Q: The target is a HicB-like antitoxin of toxin-antitoxin system domain-containing protein from Bacteria, and the binder is a nanobody. Both chains are numbered sequentially from their first residue.
Target sequence: MRYTIIIEHGPENFSAYAPDFPGCVAAANTERETLALMKEALEMHIEDMRERGEPIPQPSEIREVEVAA
Starting nanobody sequence: EVQLVESGGGLVQAGESLRLSCAASGSISSAYAAGWYRQPPGKQREGVAAIAPNDNTYYAESVKGRFAISKANAKNTVYLQMNSLRPEDTAVYYCKVLYPSGMYWGQGTQVTVSS

Modelled complex:
């Protein structure tokens, strides 16, 4: 299953969150490390949800629109 | 094994404030992430706030501007300042911390906001 990750670039590091899982976040010095941590964090959180019998959210859909700038 | 203990919950009137604390037996400075979740009566557990090691903070839309997450590494504690409380904030609040060793949850503290 694929979930959207939003990456934020700071001056010295990266951070990430998942729109479908509020509260799951990560940060590291590189984008690669940040994504790896997010993957691990999400996998553990989803397993905990399954153990508790909580429904797993369907992945949000991403769409783009062109706007006049 | 890491233990997380929440405190600071209680019964308050709408518009009042509470500060929740989550004391960790492990070092908060070594955590990959910390956060607060809540479970309202009869509802699913939902994320409320999170803090990353670089101190970036994230909030559910329903609490933005009212709640503030912070941590004190020297005290191994994560905080949630909850201002302008509303009856819909009534829930059991849980601390979650992600360490290299795994993800840990506290046992929860009840927050009840009466109108």
């Amino acid at each position: 299953m694929r979930y959207t990750i939003i990456i934020e670039h700071g001056p010295e590091n990266f951070s990430a969150y998942a729109p479908d899982f509020p509260g799951c976040v990560a940060a590291a010095n590189t984008e690669r490390e940040t994504l790896a941590l997010m993957k691990e964090a999400l996998e553990m959180h989803i397993e905990d949800m399954r153990e508790r019998g909580e429904p797993i959210p369907q992945p949000s859909e991403i769409r783009e629109v062109e706007v006049a700038a | 094994e890491v233990q997380l203990v929440e405190s600071g919950g209680g019964l308050v009137q709408a518009g009042e404030s509470l500060r929740l604390s989550c004391a960790a037996s492990g070092s908060i400075s070594s955590a990959y992430a910390a956060g607060w979740y809540r479970q309202p009566p009869g509802k699913q557990r939902e994320g409320v706030a999170a803090i990353a090691p670089n101190d970036n903070t994230y909030y559910a839309e329903s609490v933005k501007g009212r709640f503030a997450i912070s941590k004190a590494n020297a005290k191994n504690t994560v905080y949630l300042q909850m201002n302008s409380l509303r009856p819909e904030d009534t829930a059991v609040y849980y601390c979650k911390v992600l360490y290299p060793s795994g993800m840990y949850w506290g046992q929860g503290t009840q927050v009840t906001v009466s109108s």
Structures and effects on binding alike are computed here, and no experiment has tested them. The first mutant has two replacements: Y to I at position 32 in CDR1, where Y32 packs against the target's helix residue L37, and L to V at position 98 in CDR3, where L98 packs against A41 and M44 on the same helix. What happens?

A: Predicted affinity is higher, so both replacements are carried forward. I32 still packs on L37, while the smaller V98 keeps only a light contact with M44. An aliphatic side chain plausibly suits L37 as well as an aromatic one does, but the contacts don't show where the gain comes from, and the two changes aren't separated.

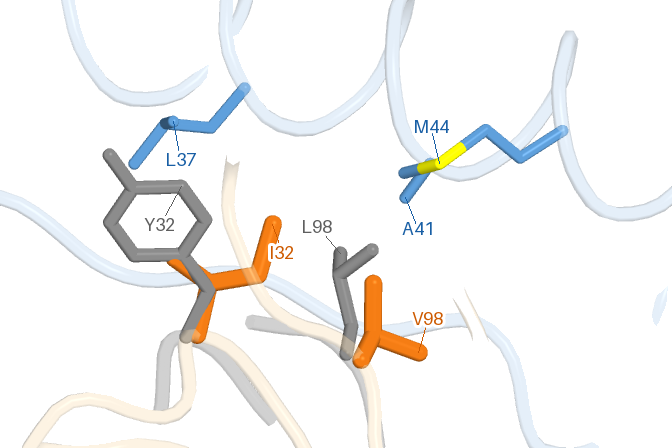
Y32I and L98V near target residues L37, A41 and M44, with old side chains in gray, new ones orange and the target blue. Each close-up shows one of several predicted models, with close polar atoms joined by dashes; the discussion ignores those that don't recur across predictions.

Q: With I32 and V98 in the reference, take A to N at position 33 in CDR1 and A to L at position 50 in CDR2. A33 packs on the target's V25, and A50 on G23 and V25.

A: This mutant is expected to be a much weaker binder, and the reference stays as it was. The model no longer settles on a reliable binding arrangement. Both new side chains are larger, and N33 also brings polarity towards V25, so crowding is a reasonable inference. Which replacement matters more can't be told from this pair.

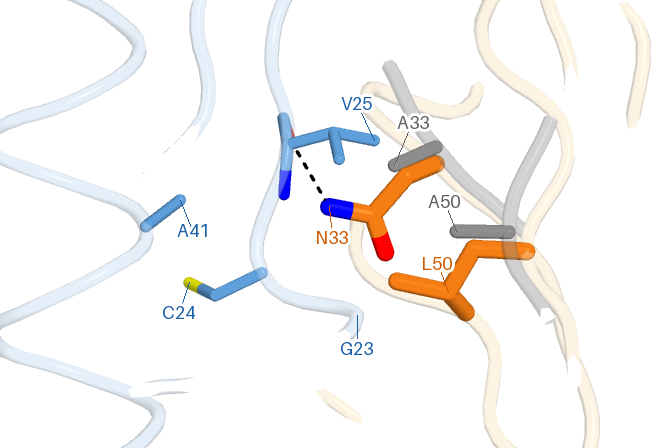
A33N and A50L, with target residues G23, C24, V25 and A41.

Q: What about K to N at position 96 in CDR3? K96 makes only light contact with the target's G23, C24 and H45.

A: Predicted affinity is much lower, and K96 is kept. No dependable pose remains to inspect. Asparagine is shorter and lacks lysine's positive charge, which may matter here, though such slight contacts don't explain so large a loss.

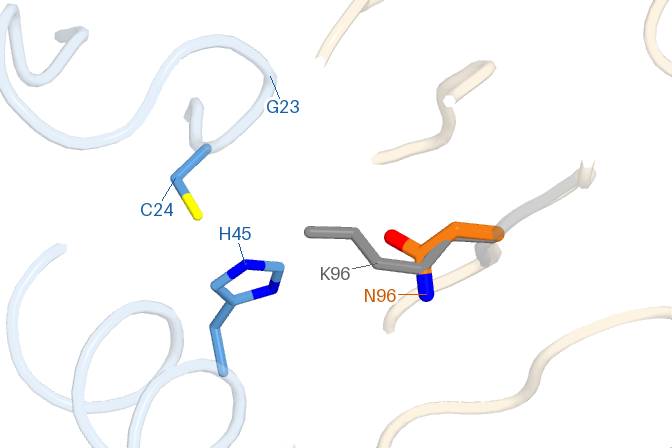
K96N laid onto the earlier design's pose, near target residues G23, C24 and H45.

Q: Now I to L at position 32, together with N to P at position 54 in CDR2. I32 packs on L37; N54 packs on the target's loop residue N13 and hydrogen-bonds to it.

A: The pair is predicted to impair binding severely, so neither replacement is kept. The modelled complex loses its defined interface. Proline can't replace the hydrogen bond of asparagine's side chain, a likely part of the problem, whereas I to L is a mild change in chemistry. Still, the two were not tried apart.

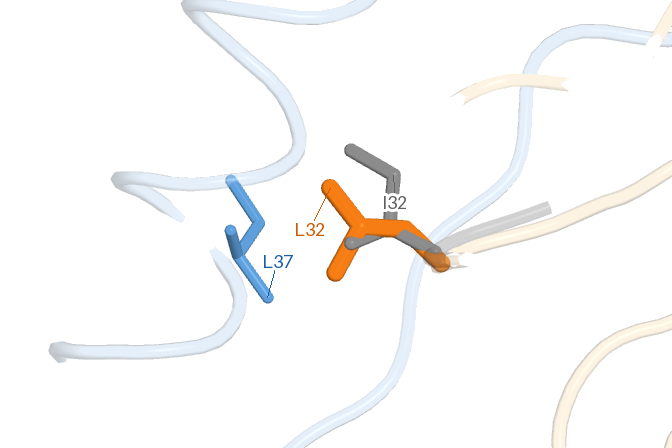
I32L laid onto the earlier design's pose, near target residue L37.

Q: Position 50 again, this time A to R alone. A50 sits against G23 and V25.

A: A much weaker binder is expected, and A50 stays. The prediction offers no trustworthy placement for R50. The likely reason is that a long, charged side chain is a poor substitute for a small nonpolar one beside glycine and valine.

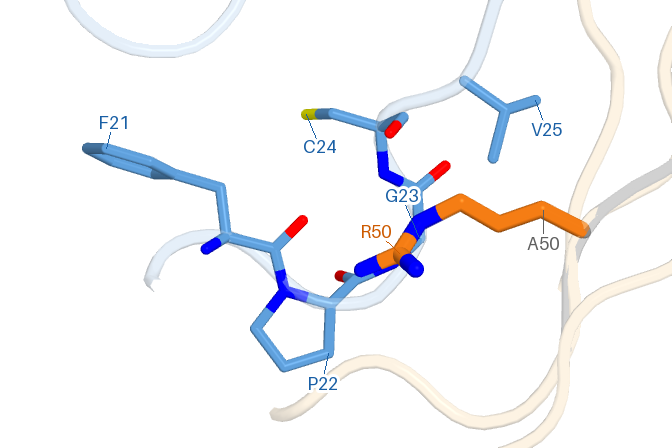
A50R laid onto the earlier design's pose, with target residues F21, P22, G23, C24 and V25.

Q: Three replacements come next: A to I at position 52 and Y to K at position 58, both in CDR2, and Y to F at position 99 in CDR3. A52 lightly touches the target strand at V25, A26 and A27. Y58 packs on Y17 and V25 and hydrogen-bonds to E8 and S15. Y99 only grazes M44.

A: Predicted affinity falls steeply, and the reference is unchanged. Again the pose is lost. K58 gives up the aromatic ring that lay against Y17 and V25, which may contribute, but the blame can't be divided among the three.

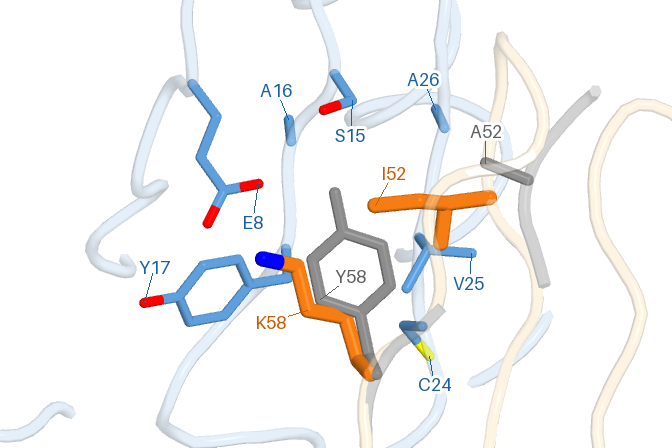
A52I and Y58K laid onto the earlier design's pose, with target residues including E8, S15, Y17, V25 and A26.

Q: Consider N to S at position 54 with N to R at position 56, also in CDR2. N54 has its contact and hydrogen bond with N13; N56 hydrogen-bonds to the target's S15.

A: This mutant is expected to be a weaker binder, though not drastically so, and both asparagines remain. Here the pose holds. R56 forms a salt bridge with the target's E8 and packs on S15, and the binder's Y37 gains a hydrogen bond to the backbone of P22. S54, however, only brushes N13 and A27. The new charge pairing apparently doesn't make up for the lost polar contacts.

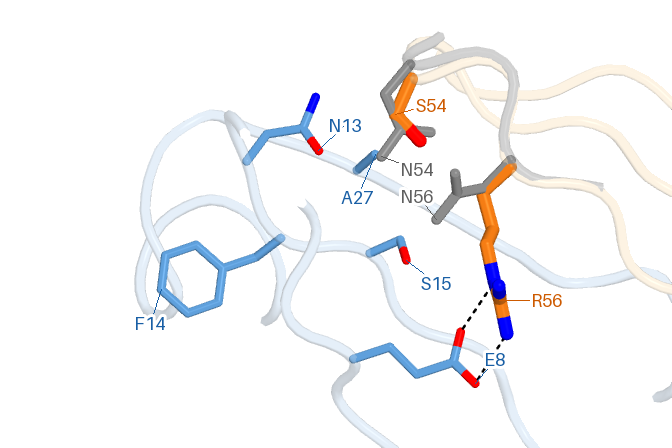
N54S and N56R, with target residues E8, N13, F14, S15 and A27.

Q: Position 52 returns as a single replacement, A to L. A52 has only light contact with V25, A26 and A27.

A: Binding is predicted to improve, and L52 joins the reference. It now packs firmly on V25, A26 and A27. There is a cost: the binder's R45 loses its salt bridges with D48 and E54, and Y58 loses its hydrogen bond to S15. Greater nonpolar contact with this strand probably outweighs those losses.

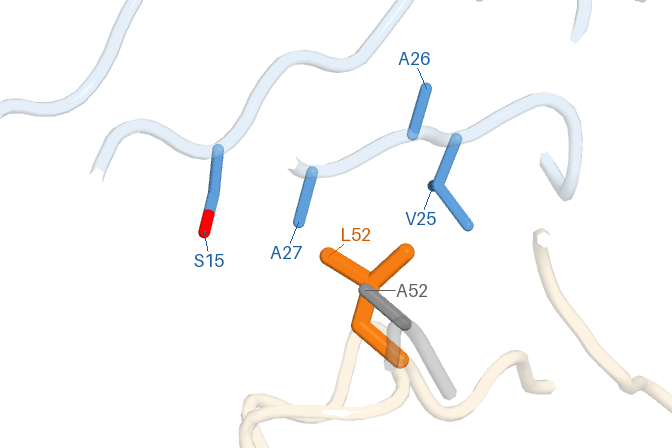
A52L beside target residues S15, V25, A26 and A27.

Q: With L52 in place, try N to L at position 54. In this reference N54 hydrogen-bonds to both N13 and S15 and packs on N13.

A: Predicted affinity is far lower, so N54 stays. L54 still packs on N13, but its hydrogen bonds are gone, and the neighbouring N56 loses its own to S15. This single replacement suggests that a polar side chain matters here, since contact with N13 survives without rescuing the mutant.

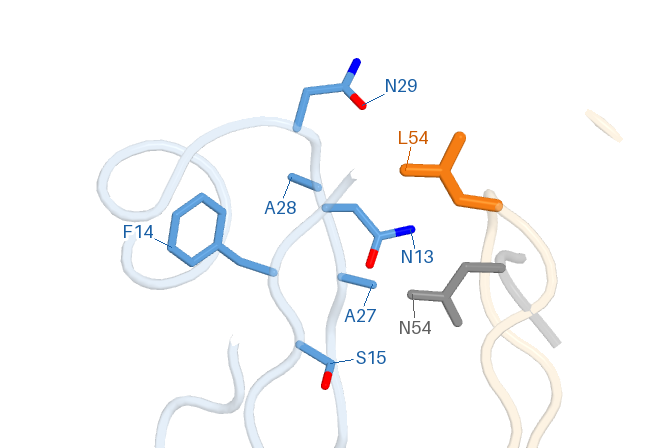
N54L, with target residues N13, F14, S15, A27, A28 and N29.

Q: Y to W at position 58, then. Y58 hydrogen-bonds to E8 and packs on E8, Y17 and V25.

A: Predicted affinity is essentially unchanged, and the reference keeps Y58. W58 drops the contacts with E8 but packs on Y17, P22, G23 and V25, while A50 loses its contact with G23. The larger aromatic surface seems to balance the missing hydrogen bond.

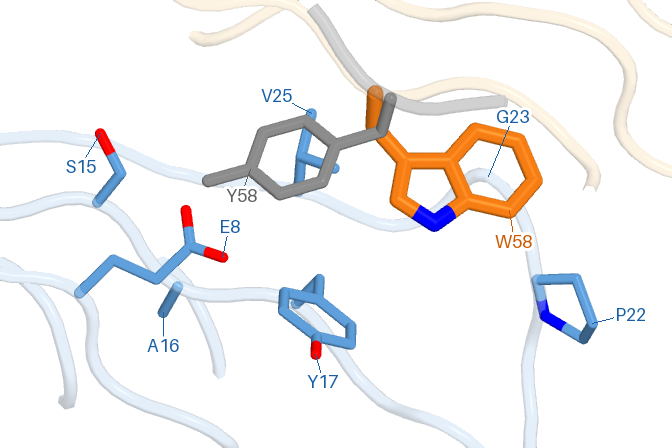
Y58W among target residues E8, S15, A16, Y17, P22, G23 and V25.

Q: Another triple: I to V at position 32, and in CDR3 G to S at position 102 and M to N at position 103. I32 packs on A26 and L37, G102 lightly touches M44, and M103 packs on M44, H45 and D48.

A: It is predicted to be a much poorer binder, and none of the three is adopted. The model finds no convincing pose. Swapping M103's long nonpolar side chain for a shorter polar one may weaken the grip on the helix, but this mutant doesn't isolate that change.

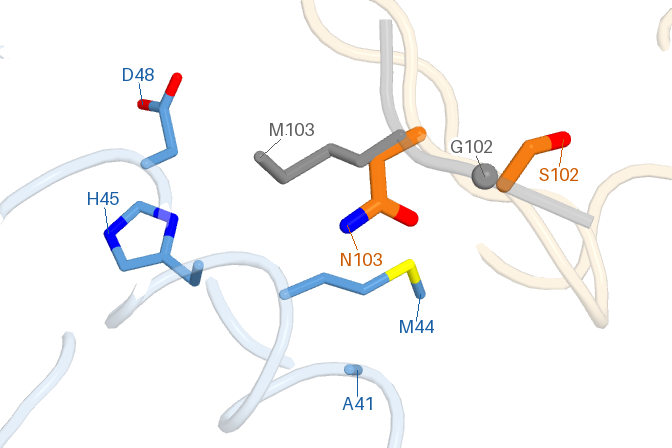
G102S and M103N laid onto the earlier design's pose, near target residues A41, M44, H45 and D48.

Q: And A to L at position 50 by itself, with A50 still packed on G23 and V25?

A: A large drop in predicted affinity follows, and A50 remains. The complex again has no well-defined pose. So this replacement alone is enough to cause a large predicted loss, without N33 alongside. Leucine is nonpolar, so size is the likelier difficulty.

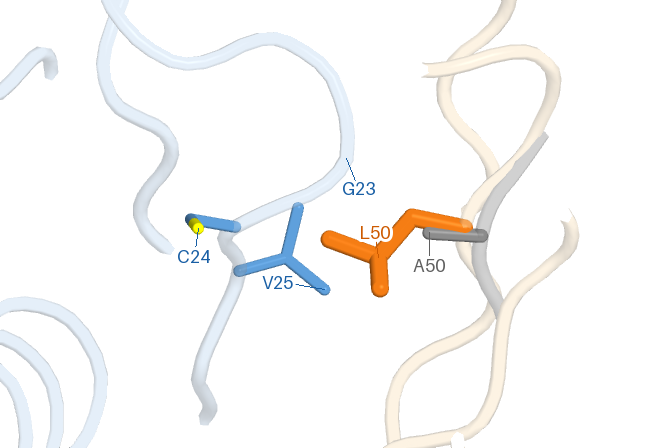
A50L laid onto the earlier design's pose, with target residues G23, C24 and V25.

Q: Y to W at position 58 now comes with A to S at position 33 and P to S at position 53 in CDR2. A33 packs on V25, P53 has no steady contact with the target, and Y58 is as before.

A: The triple is expected to be a stronger binder, and all three replacements enter the reference. S53 hydrogen-bonds to the backbone of A27, and W58 makes the same contacts as when tried alone. S33 touches V25 only lightly, L52 adds contact with S15, and N54 with A27. As W58 alone changed little, the gain probably involves one or both serines, or the combination; S53's new hydrogen bond is a plausible contributor.

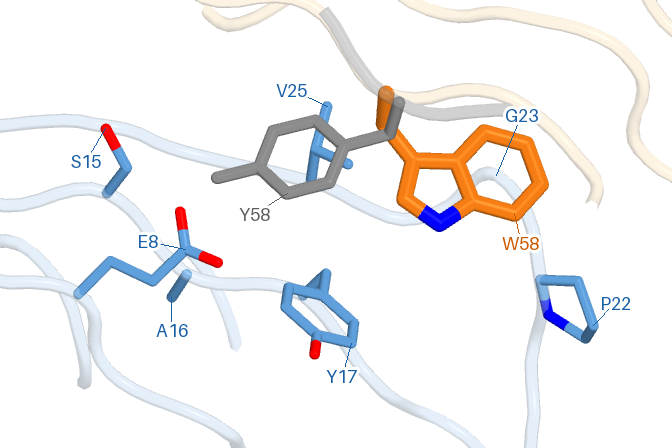
Y58W, with target residues E8, S15, A16, Y17, P22, G23 and V25.

Q: From that reference, S to W at position 33, N to S at position 54 and N to L at position 56. S33 lightly touches V25, N54 hydrogen-bonds to N13 and S15, and N56 hydrogen-bonds to S15.

A: Binding is predicted to suffer badly, and all three are dropped. No pose can be relied on. A bulky W33 and the loss of N56's polar group are both plausible culprits, but they remain entangled.

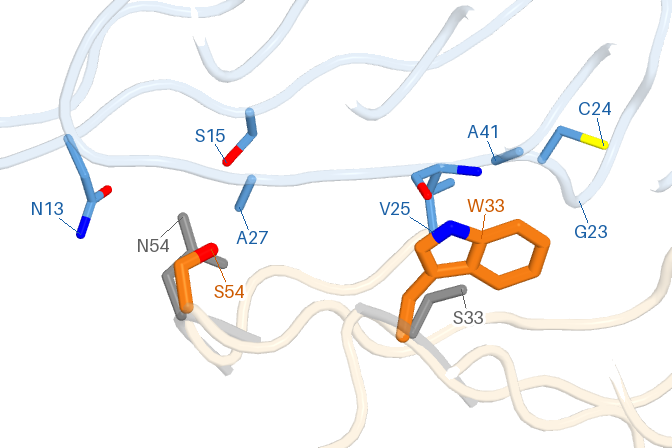
S33W and N54S laid onto the earlier design's pose, with target residues including N13, S15, V25, A27 and A41.

Q: Y to P at position 99, where Y99 just reaches M44?

A: Predicted affinity is lower, a plain loss rather than a collapse, so Y99 stays. P99 has no steady contact with the target. Losing one faint contact hardly explains the result.

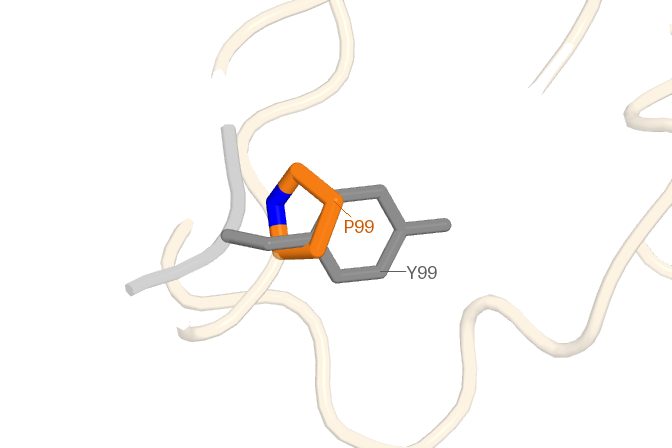
Y99P, with no target residue close enough to be drawn.

Q: And I to T at position 32 with W to L at position 58? I32 packs on A26 and L37, W58 on Y17, P22, G23 and V25.

A: The mutant is expected to bind far more weakly, and both original residues stay. Its modelled pose is not dependable. T32 is more polar and L58 lacks an aromatic ring, so either could hurt nonpolar packing; the pair can't say which does.

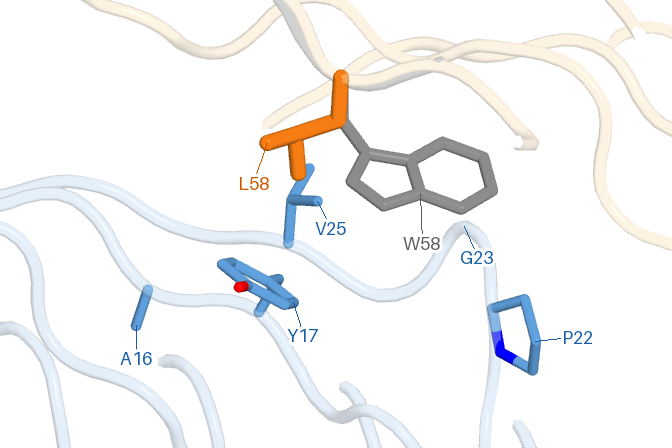
W58L laid onto the earlier design's pose, with target residues A16, Y17, P22, G23 and V25.

Q: Which design stands at the end, and what does this target want from a binder?

A: The best is the mutant that brought in S33, S53 and W58, on top of I32, V98 and L52. Its predicted affinity is much higher than the starting design's.
Final nanobody sequence: EVQLVESGGGLVQAGESLRLSCAASGSISSAISAGWYRQPPGKQREGVAAILSNDNTWYAESVKGRFAISKANAKNTVYLQMNSLRPEDTAVYYCKVVYPSGMYWGQGTQVTVSS

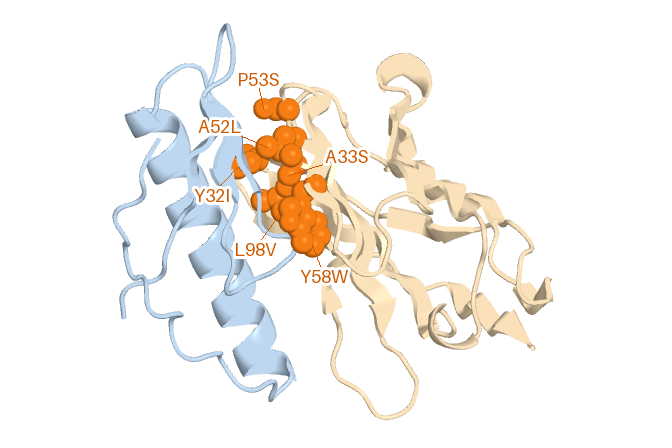
The whole final complex, with the target in pale blue, the binder in pale orange and the side chains that differ from the start as orange spheres.

The predictions favor a CDR2 that fits closely along the target's strands. Position 50 should stay small, since leucine and arginine each bring a large loss alone. Position 52 favors leucine, packed on V25, A26 and A27; isoleucine appeared only in a losing triple, so it remains unjudged. Position 54 favors asparagine, bonded to N13 and S15: leucine alone does great harm, and serine appears only in losing combinations. N56 also looks worth keeping, though its replacements were never isolated. Position 58 accepts tyrosine or tryptophan about equally, while lysine and leucine occur only in losing groups. Serine at 53 is promising but not proven alone.

Against the helix, I32 packs on L37 and M103 on M44, H45 and D48. Nonpolar side chains seem to suit both places, with the doubt that their replacements always came in groups. K96, which hydrogen-bonds to H45 in the final model, is best left alone, as is Y99, at least against proline. Above all, avoid bulk at position 50 and the loss of polarity at position 54.